Target, a YkgJ family cysteine cluster protein: MYTEIKFQCEIFCSSVCCGGATILTANEIGRLFKFFPITAGFRKIHPVSSSHKVYLQDFAIVYGGFYIIGDFIAGNRLKRRCRMLKESLCSIHGELKPLQCRIIPFSVTFPEDFQALVIAEKRKGAFRACKGFKEKAPLVWNGQLIEPELKENFYKLRENLIFQRNMMEKIFFSFKNTPQFKKFINAEEGLFEVPLLPEVIDEICEITGIQNRTEFLKVQKTLFINELVAGGIKNSLFIDALNAIERFKI

Starting nanobody, numbered sequentially along the chain: QVQLQESGGGLVAAGGSLRLSCAASGNIIEWMVTGWYRQAPGKERELVASITQRNKTDYADSVKGRFTISRDNAKNTVYLAMASLKPEDTAVYYCAARLLLSGDRDTRDPEYWAYWGQGTQVTVSS

In silico complex, binder last:
């Protein structure tokens, strides 16, 4: 197990962390909704200690004996490549970059002292090709997060998850009578992704300054269509999202 | 640091029984997926049995009905009760542990398991 973590992203990285689901929070949607089709996703986090249970209670949905994290999901998974990558460079690097992307390699759903455990697991999977763990990289963790900007972003992301929990609960329980929800609750693992609800879109518009639901949905419709066309693959979630948009007669 | 230590291996006649134990440091049996792998000479490691922190079990087809995995959180120990042993069960048996992370990975792949014991030899004579 690591006692220290040295890490720095490579300028021309292989982008394997950009090939997974990109987590957005409600507070970030104002600047990002023009770049990504957005859905809601729910996943289980299994606590690894009593203190981890306490840590999760601030932002998780506790249901069916599980700790469930609800997130807004950037829809860039059709080709396992983030749509913001241009020649292996992030085209929105800087202030537009999502908080999740700014805290790589760390995971906000685990306390600081468990980050070595999570990173060891991720280096066998999602981070297998990541070249940022080089010997000459800056020290970023030694039992706690020590790089100030990274620590600030980590806790800002956690605060955003706390803020949006009630929005995510509304979405989660609005689908409780569906077969997909029942399948999710009856499994130990898995991902449950659904379209956004109109009332949650209204809440997002209110907190982010997007003028109204219609402006949000017009942009999102174009983005969902473009992802389906670019991917060359039918995606039932994105088709469901488009059908939901059509019902709003915008 | 999390450490796993196996015990209970040995020589047993075909049809016999053994019980393997895996003692853990760091209180992980309560909080992680734990399991048993085995590796016969010249073969790859294979998952024999696993148990989640919610007591959901999974078994290799070759051992279903003969092997039982269990855990004792108070003793921080996982067990593999092996009955009706066959010569083909002869292998080094490894205790392993991993996080139950959100995702759709093939969790039977040994690369997704973070912690491993040293192994204990089980030999079944014909």
């Amino acid at each position: 197990m690591y006692t220290e973590i040295k890490f720095q992203c490579e300028i021309f990285c292989s982008s394997v962390c950009c090939g997974g689901a990109t987590i957005l929070t409600a507070n970030e949607i104002g600047r990002l909704f023009k770049f990504f089709p957005i859905t809601a996703g729910f996943r289980k986090i299994h606590p690894v200690s009593s203190s981890h249970k306490v840590y999760l209670q601030d932002f998780a949905i506790v249901y069916g004996g599980f700790y469930i994290i609800g997130d807004f999901i950037a829809g860039n998974r059709l080709k396992r490549r983030c749509r913001m990558l241009k020649e292996s460079l992030c085209s929105i690097h800087g202030e537009l970059k999502p908080l999740q992307c700014r805290i790589i390699p760390f995971s906000v759903t685990f306390p600081e002292d468990f980050q070595a455990l999570v990173i060891a697991e991720k280096r066998k999977g999602a981070f297998r090709a990541c070249k940022g763990f080089k010997e000459k990289a800056p020290l970023v963790w030694n039992g706690q997060l020590i790089e100030p900007e990274l620590k600030e972003n980590f806790y800002k992301l956690r605060e955003n998850l706390i803020f949006q929990r009630n929005m995510m609960e509304k979405i989660f329980f609005s689908f409780k009578n569906t077969p997909q929800f029942k399948k999710f609750i009856n499994a130990e693992e898995g991902l449950f992704e659904v379209p956004l609800l109109p009332e949650v879109i209204d809440e997002i518009c209110e907190i982010t300054g997007i003028q109204n639901r219609t402006e949000f949905l017009k942009v999102q419709k174009t983005l969902f269509i473009n992802e389906l066309v670019a991917g060359g693959i039918k995606n039932s979630l994105f088709i469901d999202a488009l059908n939901a948009i059509e019902r709003f007669k915008i | 640091q999390v450490q796993l230590q196996e015990s209970g291996g040995g020589l047993v006649a075909a049809g016999g029984s053994l019980r393997l134990s895996c003692a853990a440091s760091g209180n992980i049996i309560e909080w992680m997926v734990t399991g048993w792998y085995r590796q016969a000479p010249g073969k790859e490691r294979e998952l024999v049995a696993s148990i989640t922190q919610r007591n959901k079990t999974d078994y290799a087809d070759s051992v279903k009905g003969r092997f039982t995995i269990s855990r004792d959180n108070a003793k921080n120990t996982v067990y593999l009760a092996m009955a009706s042993l066959k010569p083909e069960d002869t292998a080094v048996y490894y205790c392993a542990a991993r996080l139950l992370l959100s995702g759709d990975r093939d969790t039977r792949d040994p690369e997704y398991w973070a912690y491993w014991g040293q192994g204990t030899q089980v030999t079944v004579s014909s």

All structures and outcomes here were predicted by a model rather than measured, and real binding may differ.

## Trial 1: D104→S

With D104→S in CDR3, predicted binding was unchanged. Neither the aspartate nor the smaller, neutral serine held a steady contact with the target, so the charge seemed to matter little here. The binder's Y115 lost contact with target M1, at no apparent cost. The starting design was kept.

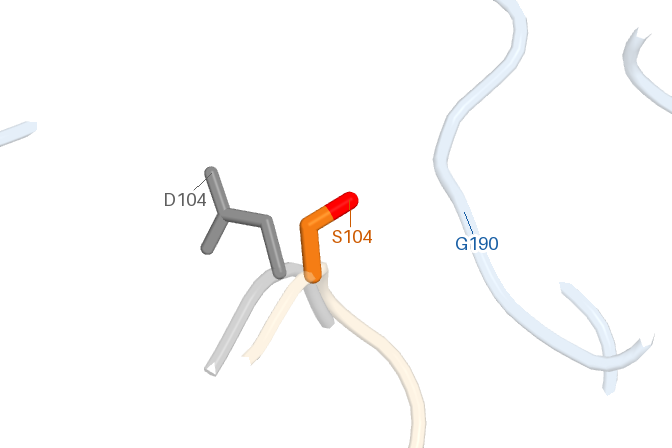
D104→S near target G190, with the old side chain in gray, the new one in orange and target residues in blue. Throughout, dashed lines are the polar contacts of just the one model drawn; some don't hold up in repeat predictions, and the text doesn't count them.

## Trial 2: S102→P

S102→P, also in CDR3, left predicted affinity about where it was. Serine had grazed target R43, K44 and G190, and proline only grazed K44, I45 and E189. Elsewhere, binder M32 came away from target L117, and binder Y115 from target M1. Proline restricts a loop's backbone, but it found no firm contact in this model and was not adopted.

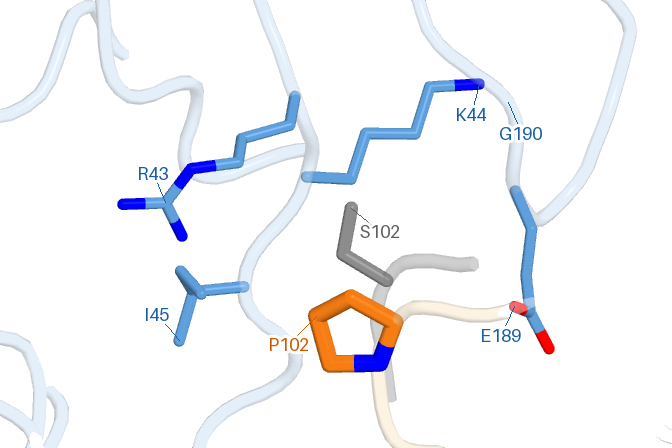
S102→P with target R43, K44, I45, E189 and G190.

## Trial 3: W31→T

The CDR1 edit W31→T gave a design that was inferior by the score. Tryptophan had lain against target P47, V48, S49, S50 and K53, where a loop runs into a helix. With threonine, the model could not place the binder with confidence. A short, polar side chain probably could not cover the surface that the broad indole ring had covered. W31 stayed.

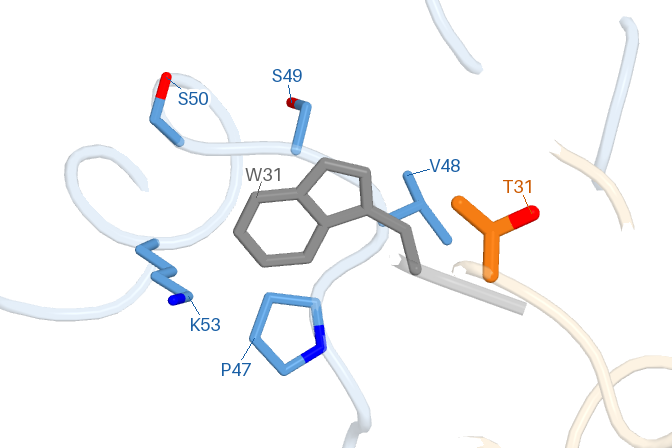
W31→T with target P47, V48, S49, S50 and K53.

## Trial 4: I28→M + Y112→R

Predicted affinity increased with I28→M + Y112→R. In CDR1, neither residue at position 28 made steady contact with the target. In CDR3, tyrosine had only brushed target E121, K124, G125 and R128, whereas arginine hydrogen-bonded to the K124 backbone and rested against G125. It also brought a positive charge close to that of R128, and binder M32 lost contact with target L117.

Arginine's reach suits a backbone group at the end of a helix, but this trial could not separate the two edits. Both were carried forward into the best design so far.

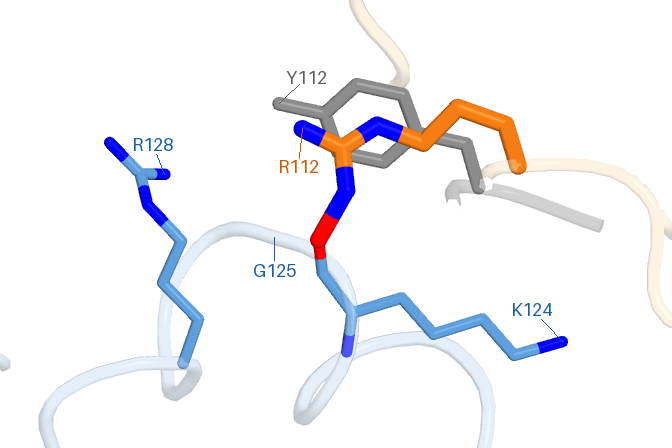
Y112→R with target K124, G125 and R128.

## Trial 5: R112→Y

The reversal R112→Y, with M28 still in place, made no clear difference to predicted binding. Tyrosine packed against target K124, replacing arginine's backbone hydrogen bond and G125 contact and removing the like charge near R128. Arginine was therefore not needed to hold the earlier gain. That hinted at a role for M28, although the contacts offered no explanation for one. The best design so far kept R112.

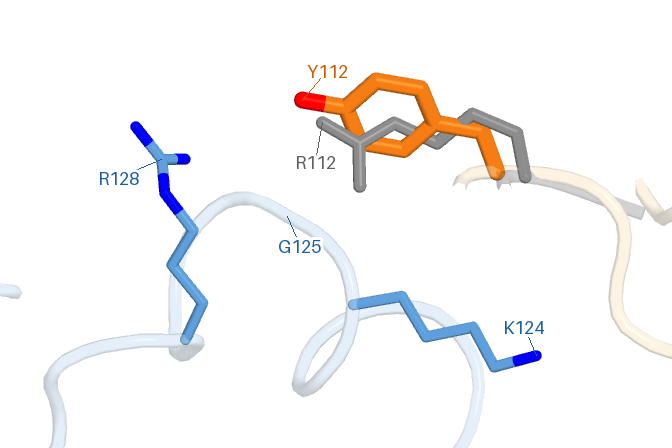
R112→Y with target K124, G125 and R128.

## Trial 6: S102→P

Made on the design carrying M28 and R112, S102→P was expected to give a stronger binder. Serine already lay against target R43 in this setting, and proline kept that contact while adding I45 on the same strand. Its nonpolar ring suits an isoleucine neighbor and may also have steadied CDR3. The same edit had been neutral in trial 2, so its value appeared to depend on the rest of the binder. P102 was carried forward.

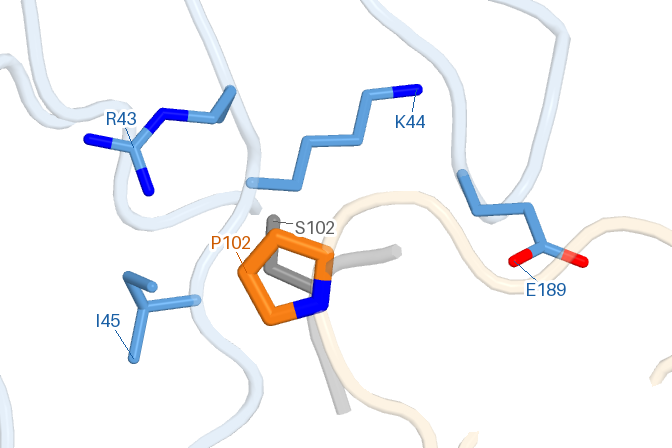
S102→P with target R43, K44, I45 and E189.

## Trial 7: E111→T

Predicted binding was much the same after E111→T in CDR3. Glutamate and threonine each made only glancing contact with target K124. E111 had formed a salt bridge with target R128 in the starting design, but that pairing was absent from the best design so far, so there was probably little to lose. E111 was retained.

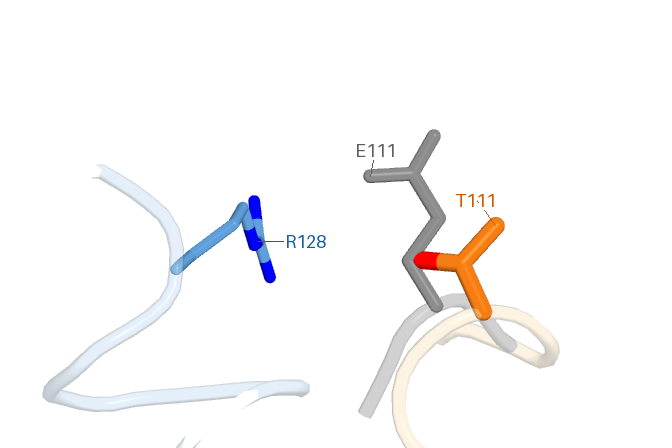
E111→T with target R128.

## Trial 8: K56→I

K56→I in CDR2 neither raised nor lowered predicted affinity appreciably. Lysine had packed against target E188 without forming a salt bridge, and isoleucine packed there too. The contact seemed to rely on the hydrocarbon part of the side chain more than on its charge. The edit was not taken up.

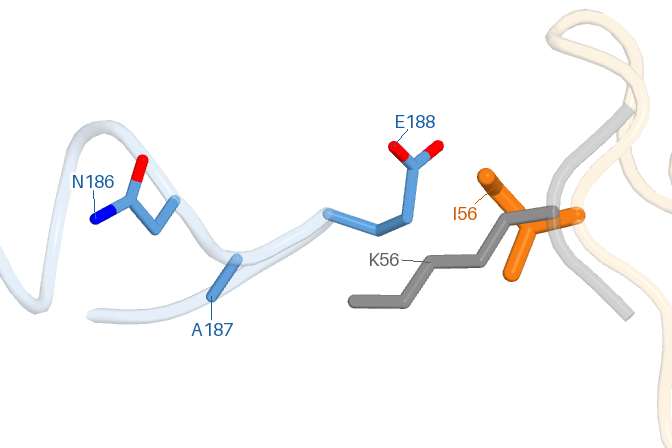
K56→I with target N186, A187 and E188.

## Trial 9: P102→I + R105→Y

Predicted binding was greatly reduced by the CDR3 pair P102→I + R105→Y. Proline had sat against target R43 and I45, while arginine had only skimmed target E189. After the edits, the model found no reliable arrangement of the complex, so there were no new contacts to read. Losing proline's backbone constraint was one plausible cause, but the aromatic ring at 105 could also have contributed. Both edits were dropped.

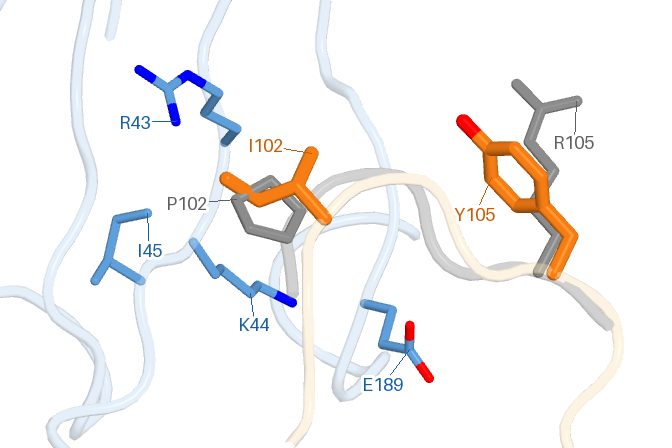
P102→I + R105→Y with target R43, K44, I45 and E189.

## Trial 10: P102→V

With P102→V alone, predicted affinity decreased. Valine kept the contact with target R43 but lost I45, and binder L99 lost its backbone hydrogen bond to target E121. Valine is nonpolar and close to proline in size, so those properties alone were evidently not enough. Like serine, it touched R43 without I45, which suggested that proline's ring and the backbone shape it imposes were what fitted this strand. P102 stayed.

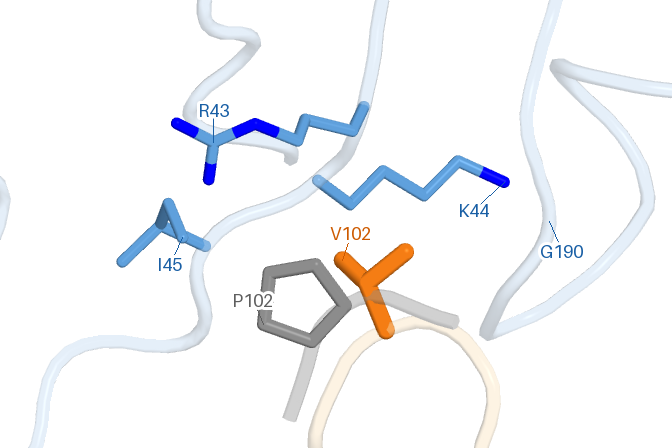
P102→V with target R43, K44, I45 and G190.

## Trial 11: W31→T + E111→L

The design with W31→T + E111→L was expected to be a much weaker binder. Tryptophan had covered target P47, V48, S49 and K53, but threonine reached only V48. Leucine at 111 lightly touched target K124, as glutamate had, and also R128. Binder Q53 lost contact with target H46.

W31→T had been unfavorable by itself in trial 3, making the lost aromatic surface the likelier cause. E111→L was not tested alone and may have added to the decline. Neither edit was kept.

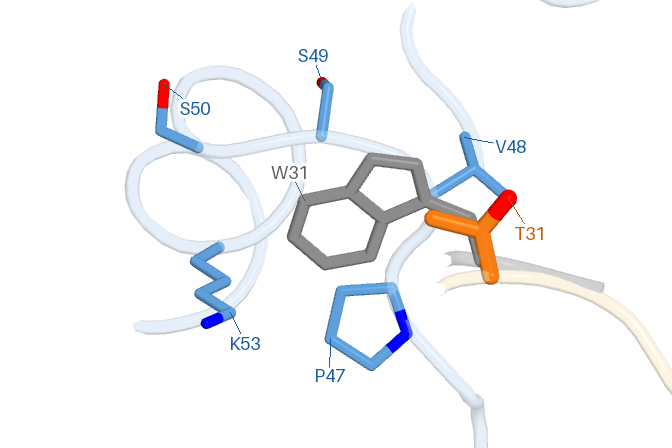
W31→T with target P47, V48, S49, S50 and K53.

## Trial 12: R105→L

R105→L scored about level with the best design so far. Arginine's faint contact with target E189 disappeared, and leucine made no steady contact of its own. The positive charge thus seemed dispensable. This pointed toward position 102 as a source of the decline in trial 9, without clearing tyrosine at 105. R105 remained.

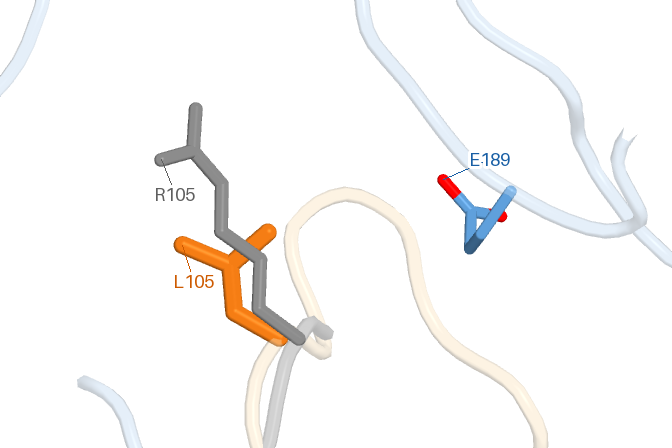
R105→L with target E189.

## Trial 13: L99→R

For L99→R in CDR3, predicted binding was essentially unchanged. Leucine had packed against target V48, L117 and E121, with a backbone hydrogen bond to E121. Arginine kept V48 and L117, probably through its hydrocarbon stem, but lost both interactions with E121 and formed no salt bridge.

The binder also shifted on the target. Its K56 gained a hydrogen bond to the target N186 backbone, its L101 reached target L117, and its P102 exchanged target R43 for F110. Binder Q53 stopped packing against target H46, as did binder R54 against target E188. These gains and losses may have balanced out. L99 was kept.

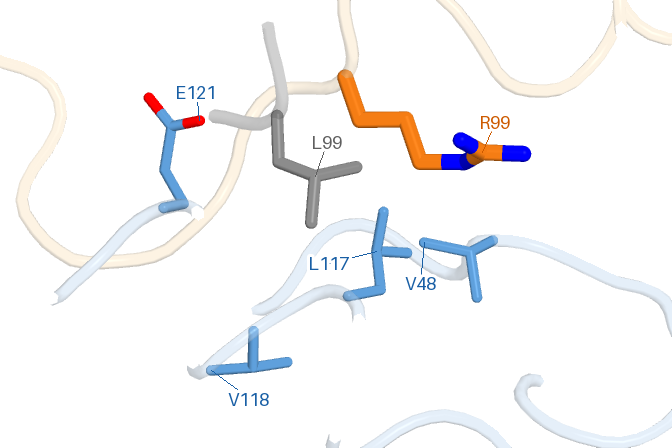
L99→R with target V48, L117, V118 and E121.

## Trial 14: A114→L

A114→L in CDR3 was far superior by the score. Alanine had scarcely reached target E121 and K124, whereas leucine settled against A120 and K124, one turn apart on the same helix. The small alanine and the hydrocarbon stem of the lysine offer a nonpolar patch, which the longer side chain probably filled. Binder Q53 lost contact with target H46, but this did not prevent the gain. L114 joined the best design so far.

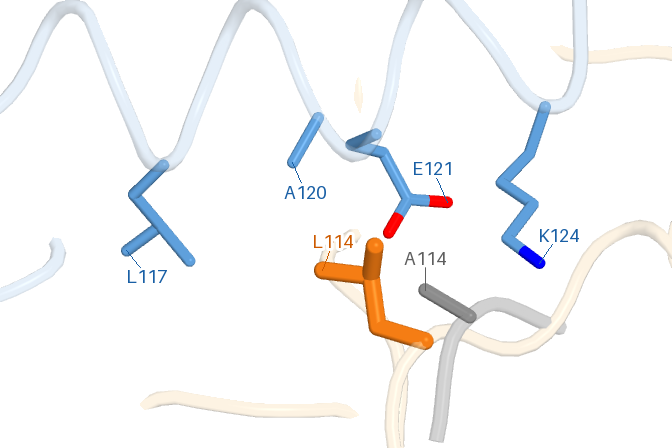
A114→L with target L117, A120, E121 and K124.

## Trial 15: R98→K

Predicted affinity held steady with R98→K in CDR3. Arginine had been at the edge of contact with target E121, while lysine packed against it and formed a salt bridge. Binder L101 also gained contact with target K122, and binder D104 was no longer near the like charge of target E189. These changes looked favorable, and the contacts did not explain the lack of benefit. R98 was retained.

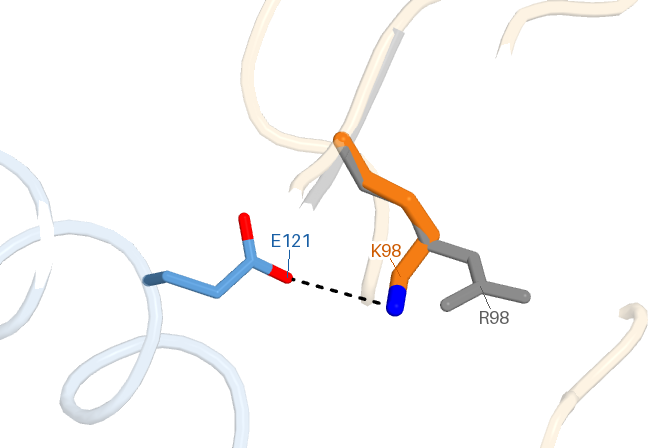
R98→K with target E121.

## Trial 16: L114→H

After L114→H, predicted binding was much weaker. Histidine packed against target E121 and K124 and hydrogen-bonded to both, but gave up leucine's contact with A120. Binder L99 lost its packing and backbone hydrogen bond with target E121, and binder T52 lost a hydrogen bond to target E188. New contacts from binder L99 to target V48 and binder P102 to target F110 did not compensate.

Of the three residues tried at 114, only leucine packed against A120. Nonpolar coverage of this helix face therefore seemed more valuable than hydrogen bonds to its charged residues. L114 stayed.

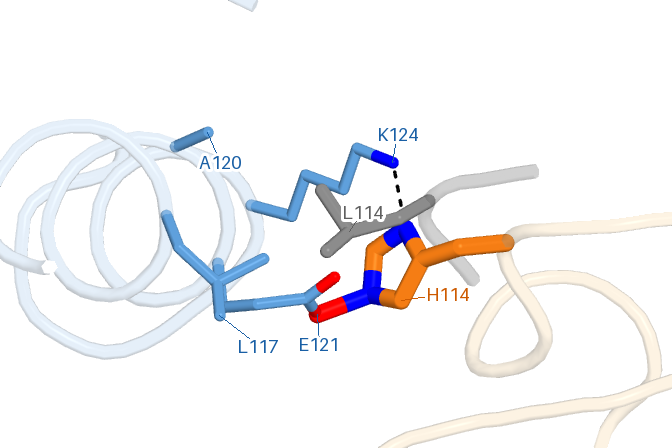
L114→H with target L117, A120, E121 and K124.

## Trial 17: L100→R + D104→S

The CDR3 edits L100→R + D104→S reduced predicted binding. Leucine had rested against target H46 and E189. Arginine kept those contacts and added E188, with salt bridges to both glutamates and hydrogen bonds to H46 and the E188 backbone. Serine at 104 removed a like charge near E189 and made no steady contact. Binder L101 gained target V118 and K122, but binder T52 lost its packing and hydrogen bond with target E188.

D104→S had been neutral in the starting design, so arginine was the likelier cause, though it was not isolated. It may have competed with T52 for E188, and its salt bridges may not have repaid the cost of stripping water from the charges. Neither edit was adopted.

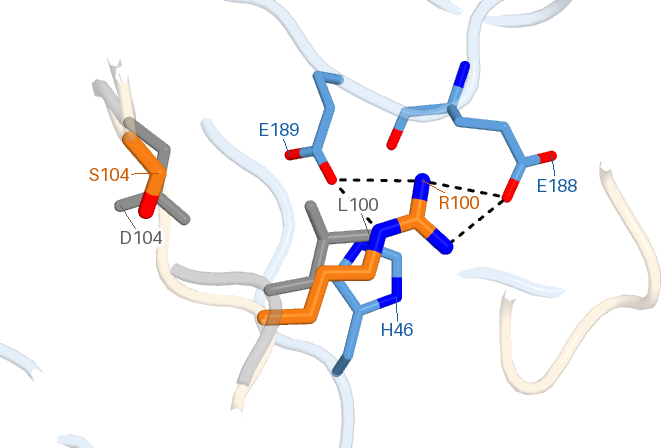
L100→R + D104→S with target H46, E188 and E189.

## The best design overall

The best design came from trial 14 and carried I28→M + S102→P + Y112→R + A114→L. Its predicted binding was much stronger than that of the starting design, and its interface was modelled with confidence.

Final sequence: QVQLQESGGGLVAAGGSLRLSCAASGNMIEWMVTGWYRQAPGKERELVASITQRNKTDYADSVKGRFTISRDNAKNTVYLAMASLKPEDTAVYYCAARLLLPGDRDTRDPERWLYWGQGTQVTVSS

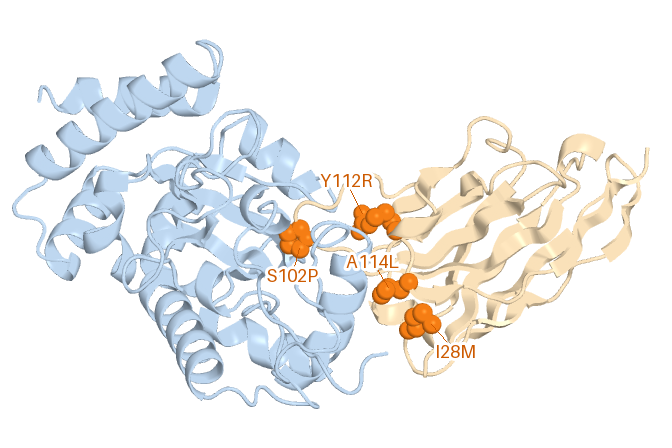
The whole final complex, with the target in pale blue, the binder in pale orange and side chains that differ from the start as orange spheres.

## What this target wants from a binder

The predictions favored well-fitted, largely nonpolar side chains at three binder positions. Position 31 did best with a broad aromatic ring across target P47 to S50 and K53. Position 102 favored proline against target R43 and I45, though only once M28 and R112 were present. Position 114 favored leucine against target A120 and K124, the largest gain from a single edit.

Around these, binder L99, L101 and Y115 together covered target M1, F110, L117, V118 and E121, while binder L100 lay against target H46 and E189. Binder T52 and R54 held target E188 through a hydrogen bond and a salt bridge, and R54 also contacted target G65 and F66. Apart from L99, none of these was edited alone, so their importance was inferred mainly from contacts. Binder positions 56, 98, 99, 104, 105, 111 and 112 each tolerated a substitution.

The predictions argued against shrinking W31, replacing P102 with a branched side chain, putting a small or polar residue at 114 and, less certainly, placing arginine at 100. On this target, added salt bridges and hydrogen bonds did not reliably improve predicted binding, and close nonpolar fit was the better guide.